Interviewer: A target phenylalanine sits in the middle of this site, with both CDR2 and CDR3 of the starting nanobody gathered around it. The target is the actinomycete HTH-type transcriptional repressor RspR: MADPGTQPTARADVTAHIRTAILNGEFAPHQRLIEADLTDQFGASRAAVRTALLTLSGEGLIERLPNRGARVRAISVEEAVEIVEVRVRLESLVARKAAEAVTDEEAAELEELRERIQSAVAASDLGTYAATHQELDRTVRRISRHATATQLLERLQAQSARHQFRLGFLPGRAATSAPEHIAIIDAIIARDPDAAEAATRAHLEGVLTLLRTLG

The nanobody, numbered sequentially rather than by an antibody scheme, starts as: QVQLQESGGGLEQAGDSLRLSCAASGLISGGGGMGWFRQAPGKEREFVAYIDTVDGGTYYTNSVKGRFTISRDNAKNTVYLQMNSLKPEDTAVYYCARLVITYYGGYDPEYSYWGQGTQVTVSS

In silico complex, binder last:
């Protein structure tokens, strides 16, 4: 599964290039994306650019315009809060399903992630912590085997990615959130669906509280 | 190819001020966010400051809050770190970074862009 944060290869989908530009602010909120400009900029066919814009519209990162263009969606703090409110329910379901479905091999993967979280926080290594958190999210969703929820969460998370990224720089955030992630891991390893759901809800309610302070 | 070049490092006395600059060149256009990280001898690289160029938000680690100010000149594609009230514990190599945001809302240091570093030394 491709990591959308990874630099695309020479044969990489133009969709990935545009997504990265949006997430990183190279294409600003409200910016118009014109097919002809994109074909020139990325050296891609008009058909490939049109397909990319359709895909990105389905992901909620752009909105289509009547004149064969698109505009980068501006995601407000208010909309980001609404997105996380929905994520609370879906992520809690995913965690519950993961606790029900986890295999011994998958539990060992989670234990390794647990150890990496602990080490990164102890070393004040925010970069490793952030990367490990991302791997944890992917791993829990895979273990859940809930394709519908996973698909919806990927779309919602892409839309709020910039707001979530900003929370990572708040002082003391890693020290506060690491025990919350560990509680989720421990509940899944213990095969306790109620605990996994509760730990996930508690974590995301904390995210909501912080996100509301950015408004 | 994205390139980041830090400048402005040097030797200072405790209590002095110093301003670091980070010029971005290559394929970077004016979007995105930039940050400063530092690495003291024998320690891991730690976050110092970040500026989000879309909404102008600034973020600081606790030990520099109130003393350091990050800013950006969009016309010059340059990010600055104004370092006031320097302390010996601020001694480190300072790196400018452009963090590549993933759709999960994080970043991976291995896939982000880093400058070469500039030495700041603060003596008592």
């Amino acid at each position: 599964m491709a990591d959308p944060g990874t630099q695309p290869t020479a044969r990489a989908d133009v969709t990935a290039h545009i997504r990265t530009a949006i997430l990183n602010g190279e294409f600003a909120p409200h910016q118009r994306l014109i097919e002809a400009d994109l074909t020139d900029q990325f050296g891609a066919s008009r058909a490939a650019v049109r397909t990319a814009l359709l895909t990105l519209s389905g992901e909620g990162l752009i909105e289509r315009l009547p004149n064969r263009g698109a505009r980068v969606r501006a995601i407000s703090v208010e909309e980001a809060v609404e997105i996380v409110e929905v994520r609370v329910r879906l992520e809690s379901l995913v965690a519950r399903k993961a606790a029900e479905a986890v295999t011994d091999e998958e539990a060992a993967e989670l234990e390794e992630l647990r150890e990496r979280i602990q080490s990164a926080v102890a070393a004040s290594d925010l970069g490793t912590y952030a990367a490990t958190h991302q791997e944890l999210d992917r791993t829990v969703r895979r273990i859940s085997r809930h394709a519908t929820a996973t698909q919806l969460l990927e779309r919602l998370q892409a839309q709020s990615a910039r707001h979530q990224f900003r929370l990572g720089f708040l002082p003391g955030r890693a020290a506060t959130s690491a025990p919350e992630h560990i509680a989720i891991i421990d509940a899944i390893i213990a095969r306790d669906p109620d605990a996994a759901e509760a730990a996930t809800r508690a974590h995301l309610e904390g995210v909501l509280t912080l996100l509301r302070t950015l408004g | 190819q994205v390139q980041l070049q830090e400048s402005g490092g040097g030797l200072e006395q405790a209590g002095d001020s110093l301003r670091l600059s980070c010029a971005a060149s290559g394929l970077i256009s004016g979007g995105g966010g930039m940050g400063w990280f530092r690495q003291a001898p024998g320690k891991e690289r730690e976050f110092v400051a970040y500026i989000d160029t879309v909404d102008g938000g600034t973020y600081y680690t606790n030990s520099v809050k109130g003393r350091f100010t990050i800013s950006r000149d969009n016309a010059k594609n340059t990010v600055y770190l104004q370092m006031n009230s320097l302390k010996p514990e601020d001694t480190a190599v300072y790196y400018c970074a452009r963090l590549v945001i993933t759709y999960y809302g994080g970043y991976d240091p291995e896939y982000s862009y880093w400058g070469q570093g500039t030495q700041v030394t603060v003596s008592s």

What surrounds that residue?

Designer: That is F165. Nearby on the target are F169, the positively charged R162 and R166, and the polar N24. All structures and binding outcomes here are computational estimates, and none has been measured. Each mutant is compared with the reference, the best design so far, and swaps always name nanobody residues.

Interviewer: How does G31Y/D55Q do? G31 in CDR1 grazes target N24, G25 and E26, while D55 in CDR2 forms a salt bridge with R166.

Designer: The pair is predicted to destabilize the complex severely, and no reliable pose emerges. Tyrosine may crowd the loop and glutamine gives up the charge, but their effects can't be separated.

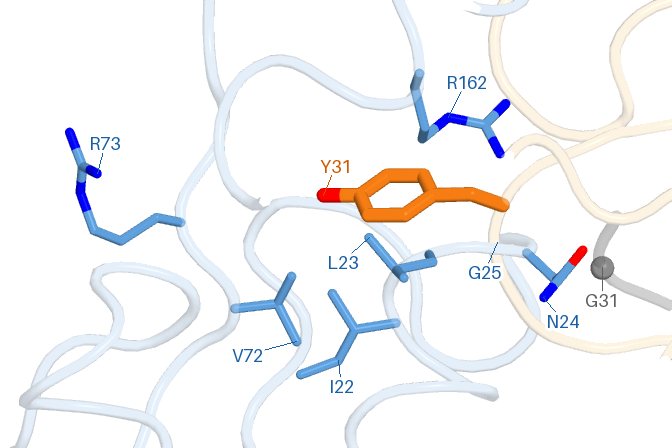
G31Y overlaid on the earlier pose near target N24 and G25, with the old side chain gray, the new one orange and target residues blue. These views use one predicted model apiece and draw its polar contacts as dashes; the text goes by what most predictions agree on, which may be fewer bonds.

Interviewer: What about G105S? This CDR3 glycine makes a backbone-to-backbone hydrogen bond with target F165.

Designer: It is far inferior by the score, with no dependable pose. Serine could make the same bond, so I infer that the loop needs glycine's small size or unusual backbone angles.

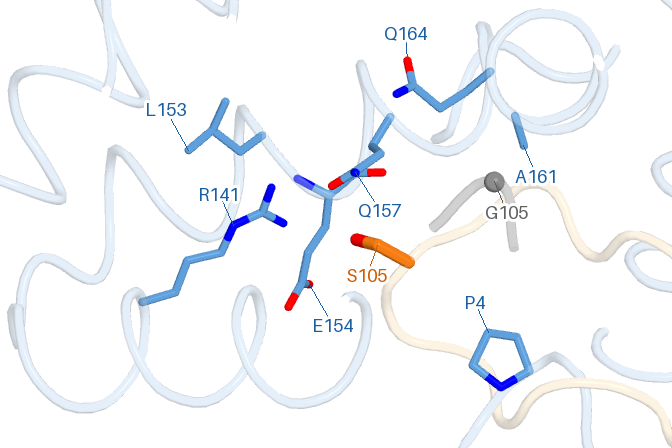
G105S overlaid on the earlier pose near target Q157, A161 and Q164.

Interviewer: And G33R, where CDR1 lightly touches target N24?

Designer: That is predicted to destabilize the complex greatly. The placement becomes uncertain, perhaps because a long, positive side chain fits poorly near target R162.

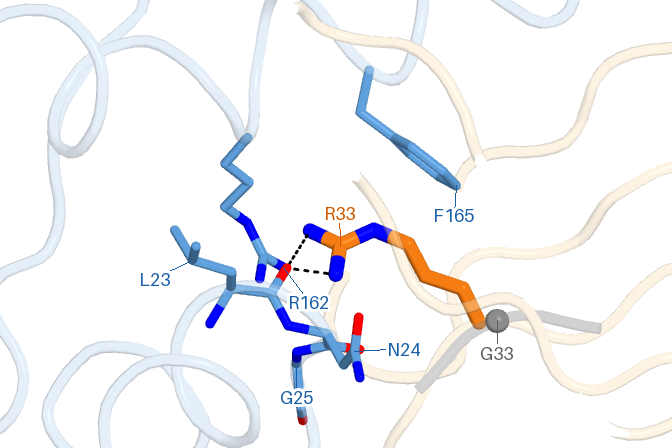
G33R with target N24, R162 and F165.

Interviewer: Y111F removes a hydroxyl from a CDR3 residue with no steady target contact. Does it matter?

Designer: The score is essentially unchanged, so the reference stays. Phenylalanine makes no lasting contact either, and the hydroxyl seems dispensable.

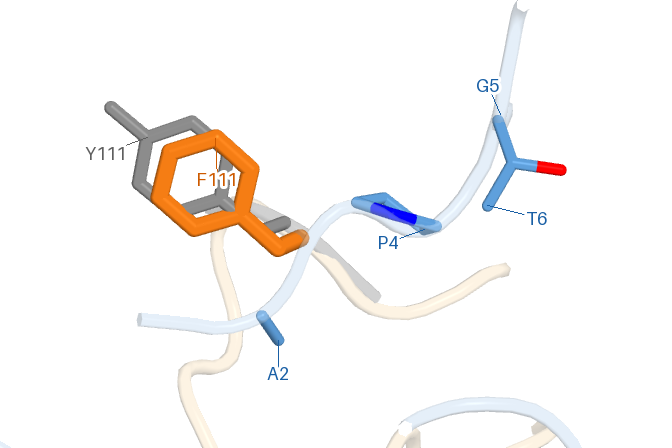
Y111F with target P4, G5 and T6.

Interviewer: In CDR3, Y103 rests against target E154 and A158. What does Y103E do?

Designer: It is predicted to stabilize the complex and becomes the reference. Glutamate packs against Q157 and A158. Nanobody Y107 gains a hydrogen bond to the backbone of target G127, though V54 slips off target P29. An acid may suit this spot because target R19 is nearby.

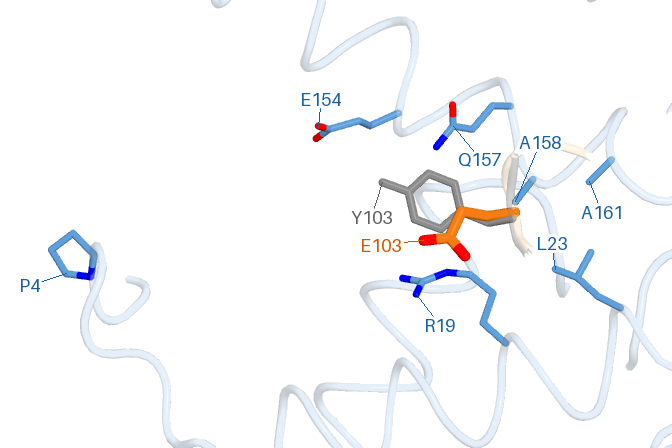
Y103E with target R19, E154, Q157 and A158.

Interviewer: Y59 in CDR2 hydrogen-bonds to target R166 and lies against R166, F169 and L170. How about Y59H?

Designer: That mutant is inferior by the score. Histidine keeps only the F169 contact, and CDR3 loses some packing too. The shorter ring probably can't span the hydrophobic patch and reach the arginine.

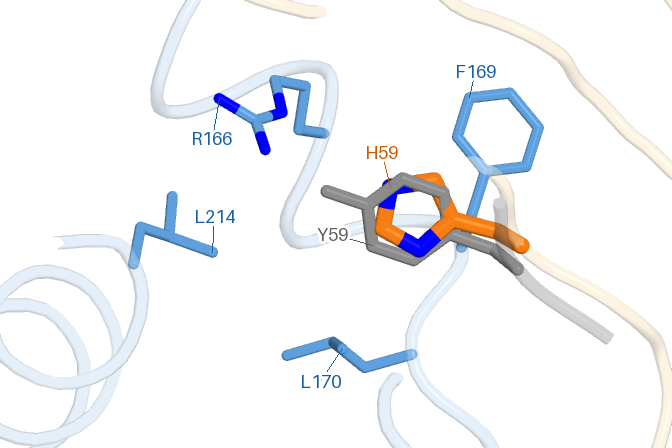
Y59H with target R166, F169 and L170.

Interviewer: Take V54H/Y107K. V54 leans on target R162. Y107 hydrogen-bonds with G127 and Q134 and packs against G127, A130, F165 and F169.

Designer: Together they are predicted to destabilize the complex badly, leaving no trustworthy pose. Lysine would be a poor substitute for a ring among phenylalanines, but the histidine may contribute too.

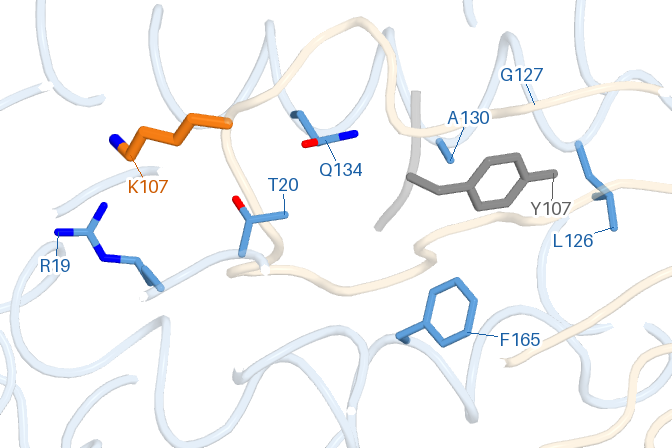
Y107K overlaid on the earlier pose near target G127, A130, Q134 and F165.

Interviewer: What of P109S/Y111K? P109 in CDR3 sits against target G127, and Y111 has no stable partner.

Designer: This one is superior by the score, and both swaps carry forward. Serine only skims G127 and lysine makes no steady contact, so local contacts don't explain it. CDR1 resettles, however: I28 meets target F42, S29 hydrogen-bonds to the E26 backbone, and G33 takes over from G32 in bonding to the N24 backbone. Nanobody I101 loses its bond to N24.

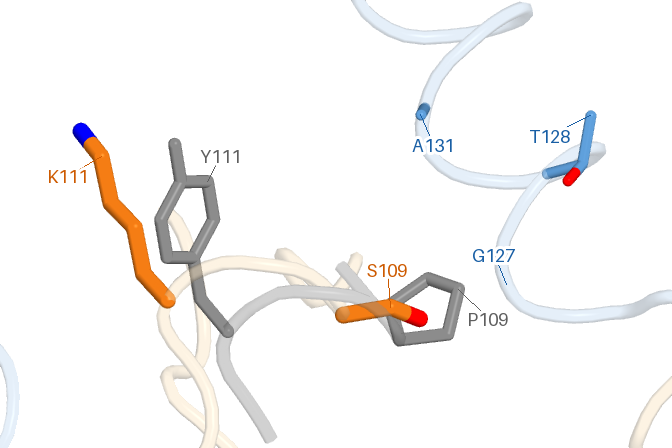
P109S/Y111K with target G127, T128 and A131.

Interviewer: Then S29K/V54E? Nanobody S29 has that bond to E26, and V54 now touches target P29 as well as R162.

Designer: It is predicted to destabilize the complex. Glutamate does form a salt bridge with R162, but leaves P29, and lysine merely brushes target G25. Nanobody I28 and G33 also lose their holds on F42 and N24. The new charge pair apparently can't repay those losses.

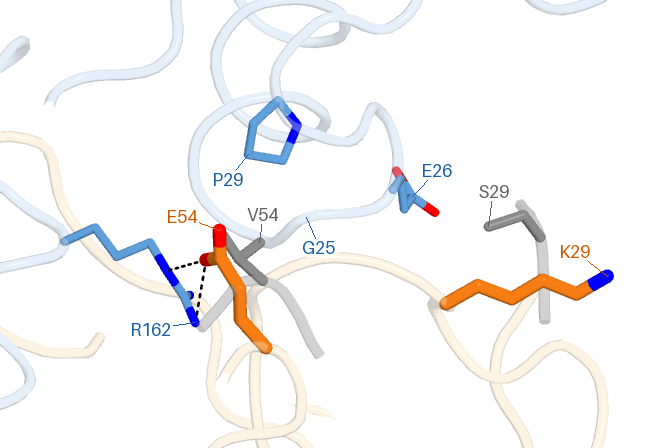
S29K/V54E with target G25, E26, P29 and R162.

Interviewer: In CDR2, Y50 packs against target F165 and F169, and D52 forms a salt bridge with R162. What happens with Y50E/D52S?

Designer: By the score it is greatly inferior, and no convincing pose remains. It puts a charge against hydrophobic rings and removes an ion pair, either of which could be costly.

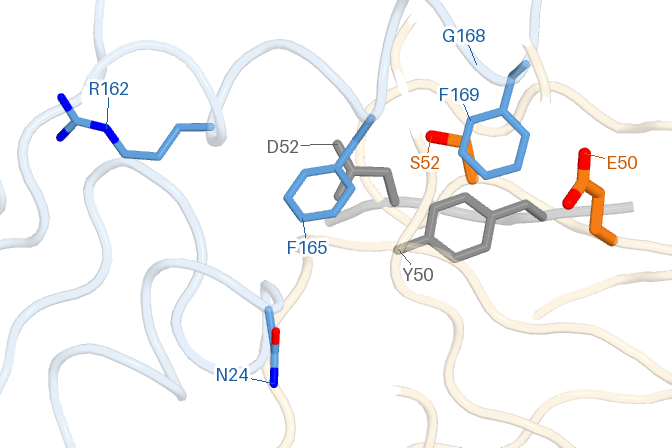
Y50E/D52S with target R162, F165 and F169.

Interviewer: And G32R/T102L? G32 is in glancing contact with target N24, G25 and E26, and T102 in CDR3 hydrogen-bonds to Q134.

Designer: The prediction is that they strongly destabilize the complex. Arginine forms a salt bridge with E26, but nanobody I28 loses its packing and S29 its hydrogen bond. Leucine still touches Q134 but can't bond to it through its side chain. Either disturbance could be responsible.

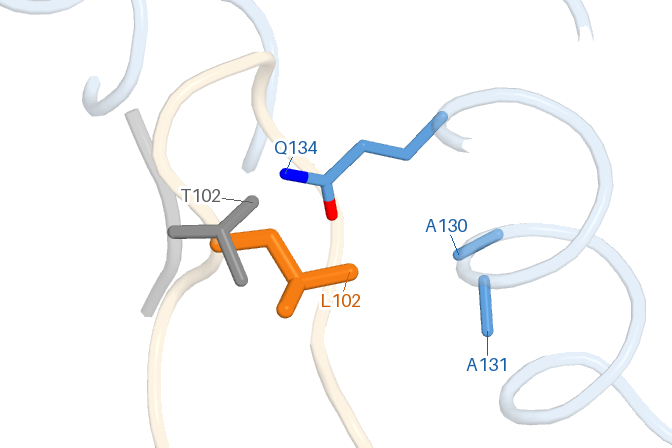
T102L with target A130, A131 and Q134.

Interviewer: How does G32S/G33H fare? G32 has those light contacts, and G33 bonds to the backbone of target N24.

Designer: It comes out inferior by the score. Serine hydrogen-bonds to target N24 and R162, while histidine bonds to the L23 backbone and packs against N24, R162 and F165. Yet nanobody I28 leaves F42, and Y59 loses its bond to R166. Filling this space may displace useful contacts elsewhere.

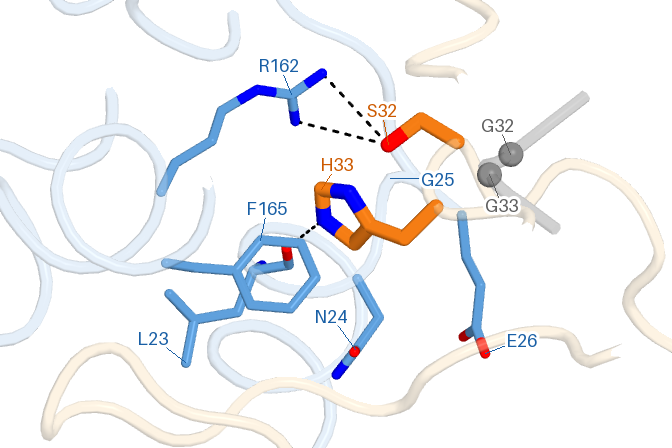
G32S/G33H with target L23, N24, R162 and F165.

Interviewer: Consider G105Q/Y107Q. G105 has its backbone bond to target F165, and Y107 bonds to G127 and packs against G127 and F165.

Designer: They are predicted to destabilize the complex sharply, with no credible pose. That fits the earlier serine result at G105, though losing the Y107 ring may add to it.

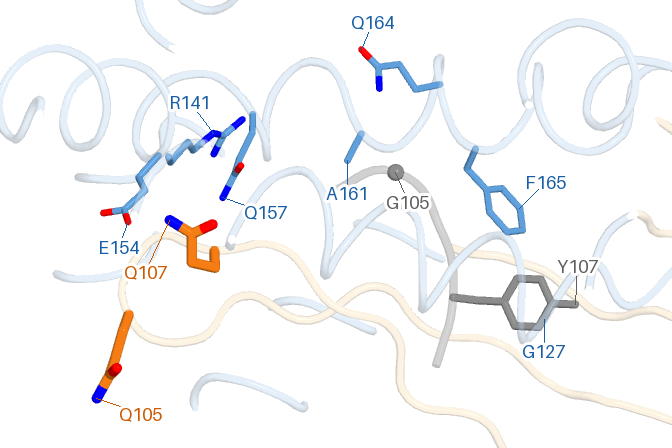
G105Q/Y107Q overlaid on the earlier pose near target G127, Q164 and F165.

Interviewer: What about T53S/G57A in CDR2? T53 just reaches target N24 and G25, and G57 has no consistent contact.

Designer: The pair is predicted to stabilize the complex, making it the new reference. Serine hydrogen-bonds to the N24 backbone, and alanine grazes R166. Nanobody Y50 also gains a bond to N24 and Y59 packs against L170, while S29 loses its bond to E26. Dropping threonine's methyl may let CDR2 sit closer, but neither swap is tested alone.

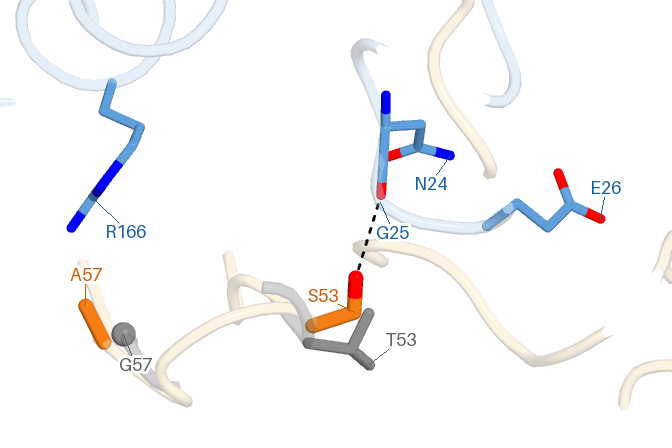
T53S/G57A with target N24, G25 and R166.

Interviewer: And V54W/G106K? V54 packs against target P29 and R162, while G106 in CDR3 skims A130, Q134 and F165.

Designer: That is inferior by the score. Tryptophan keeps only R162, and lysine packs against A130 and H133, hydrogen-bonding to the latter. Meanwhile nanobody G33 and Y50 lose bonds to N24, and G105 loses its bond to F165. The added bulk plausibly pushes the loops out of position.

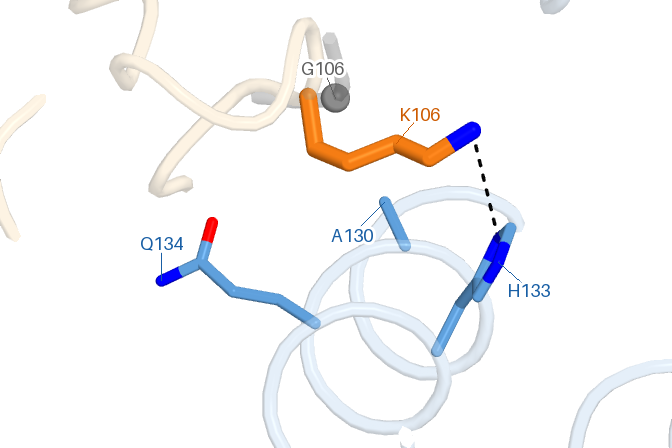
G106K with target A130, H133 and Q134.

Interviewer: Nanobody Y104 lies across target Q134, D137, R138 and Q157. What does Y104V do?

Designer: It is predicted to destabilize the complex. Valine retains Q134 and Q157 but falls short of D137 and R138. Nanobody E103 loses the salt bridge it makes with R19 in the reference, and Y50 its bond to N24. The large ring probably helps position its neighbors.

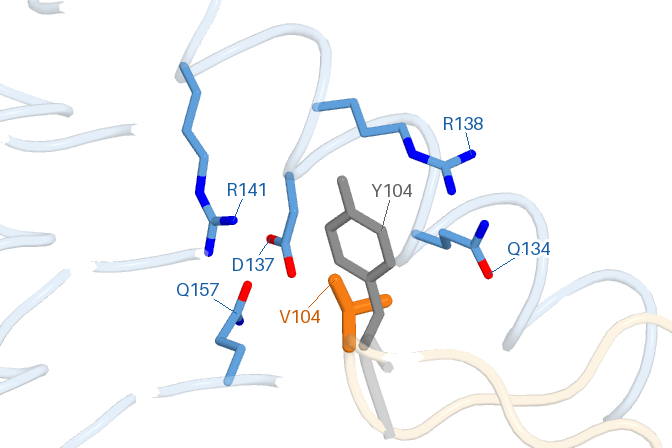
Y104V with target Q134, D137, R138 and Q157.

Interviewer: How about D55A, at the salt bridge with target R166?

Designer: The score ranks it far inferior. Alanine holds no steady contact, and the nanobody adopts a different pose. With the earlier glutamine mutant, this suggests that the negative charge helps orient the binder.

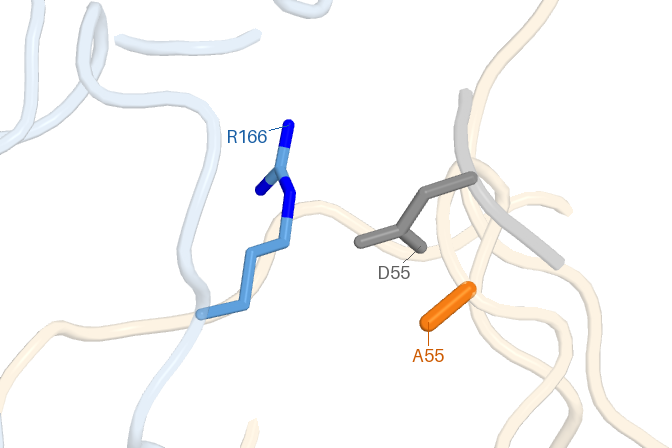
D55A with target R166.

Interviewer: And Y50S? Y50 now hydrogen-bonds to target N24 besides packing against F165 and F169.

Designer: It is predicted to destabilize the complex heavily. Serine scarcely reaches F169. Nanobody L99 picks up F169 and I101 bonds to N24, but I28 and G33 lose contacts. As the glutamate mutant also suggests, this position seems to need its ring.

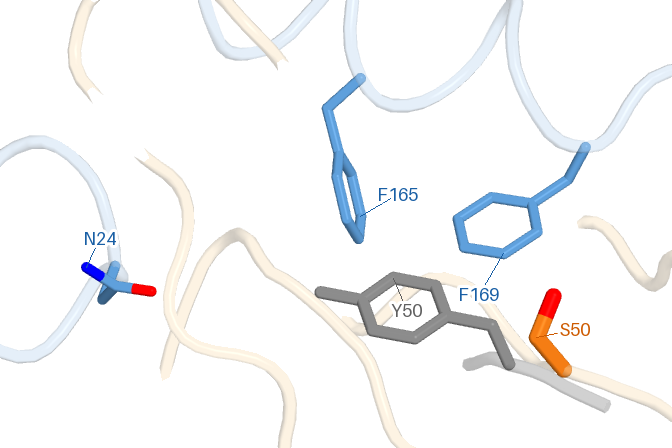
Y50S with target N24, F165 and F169.

Interviewer: Which design comes out best overall?

Designer: The one carrying T53S/G57A/Y103E/P109S/Y111K. It is far superior to the start by the score, with a confidently predicted interface. Its sequence is: QVQLQESGGGLEQAGDSLRLSCAASGLISGGGGMGWFRQAPGKEREFVAYIDSVDGATYYTNSVKGRFTISRDNAKNTVYLQMNSLKPEDTAVYYCARLVITEYGGYDSEKSYWGQGTQVTVSS

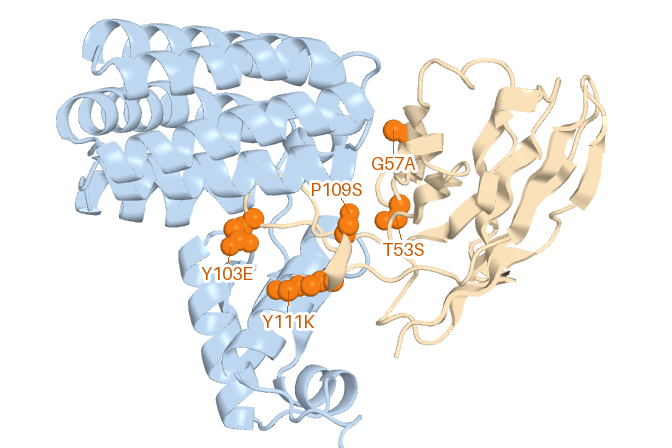
The final complex, with the target pale blue, the nanobody pale orange and side chains changed from the start as orange spheres.

Interviewer: So what does this target want from a binder?

Designer: The predictions favor aromatic side chains around target F165 and F169, supplied by nanobody Y50, Y59 and Y107, and a large ring at Y104 across Q134 and R138. They favor acids facing the target's arginines: D55 at R166, E103 at R19 and, with less direct evidence, D52 at R162. Target N24 takes hydrogen bonds from G33, Y50 and S53, and nanobody G33 and G105 are best left as glycines.

They disfavor shrinking those rings, neutralizing D55 or adding bulk to the glycine-rich stretches. A new salt bridge or hydrogen bond is no guarantee of better predicted binding when established contacts are lost along the way.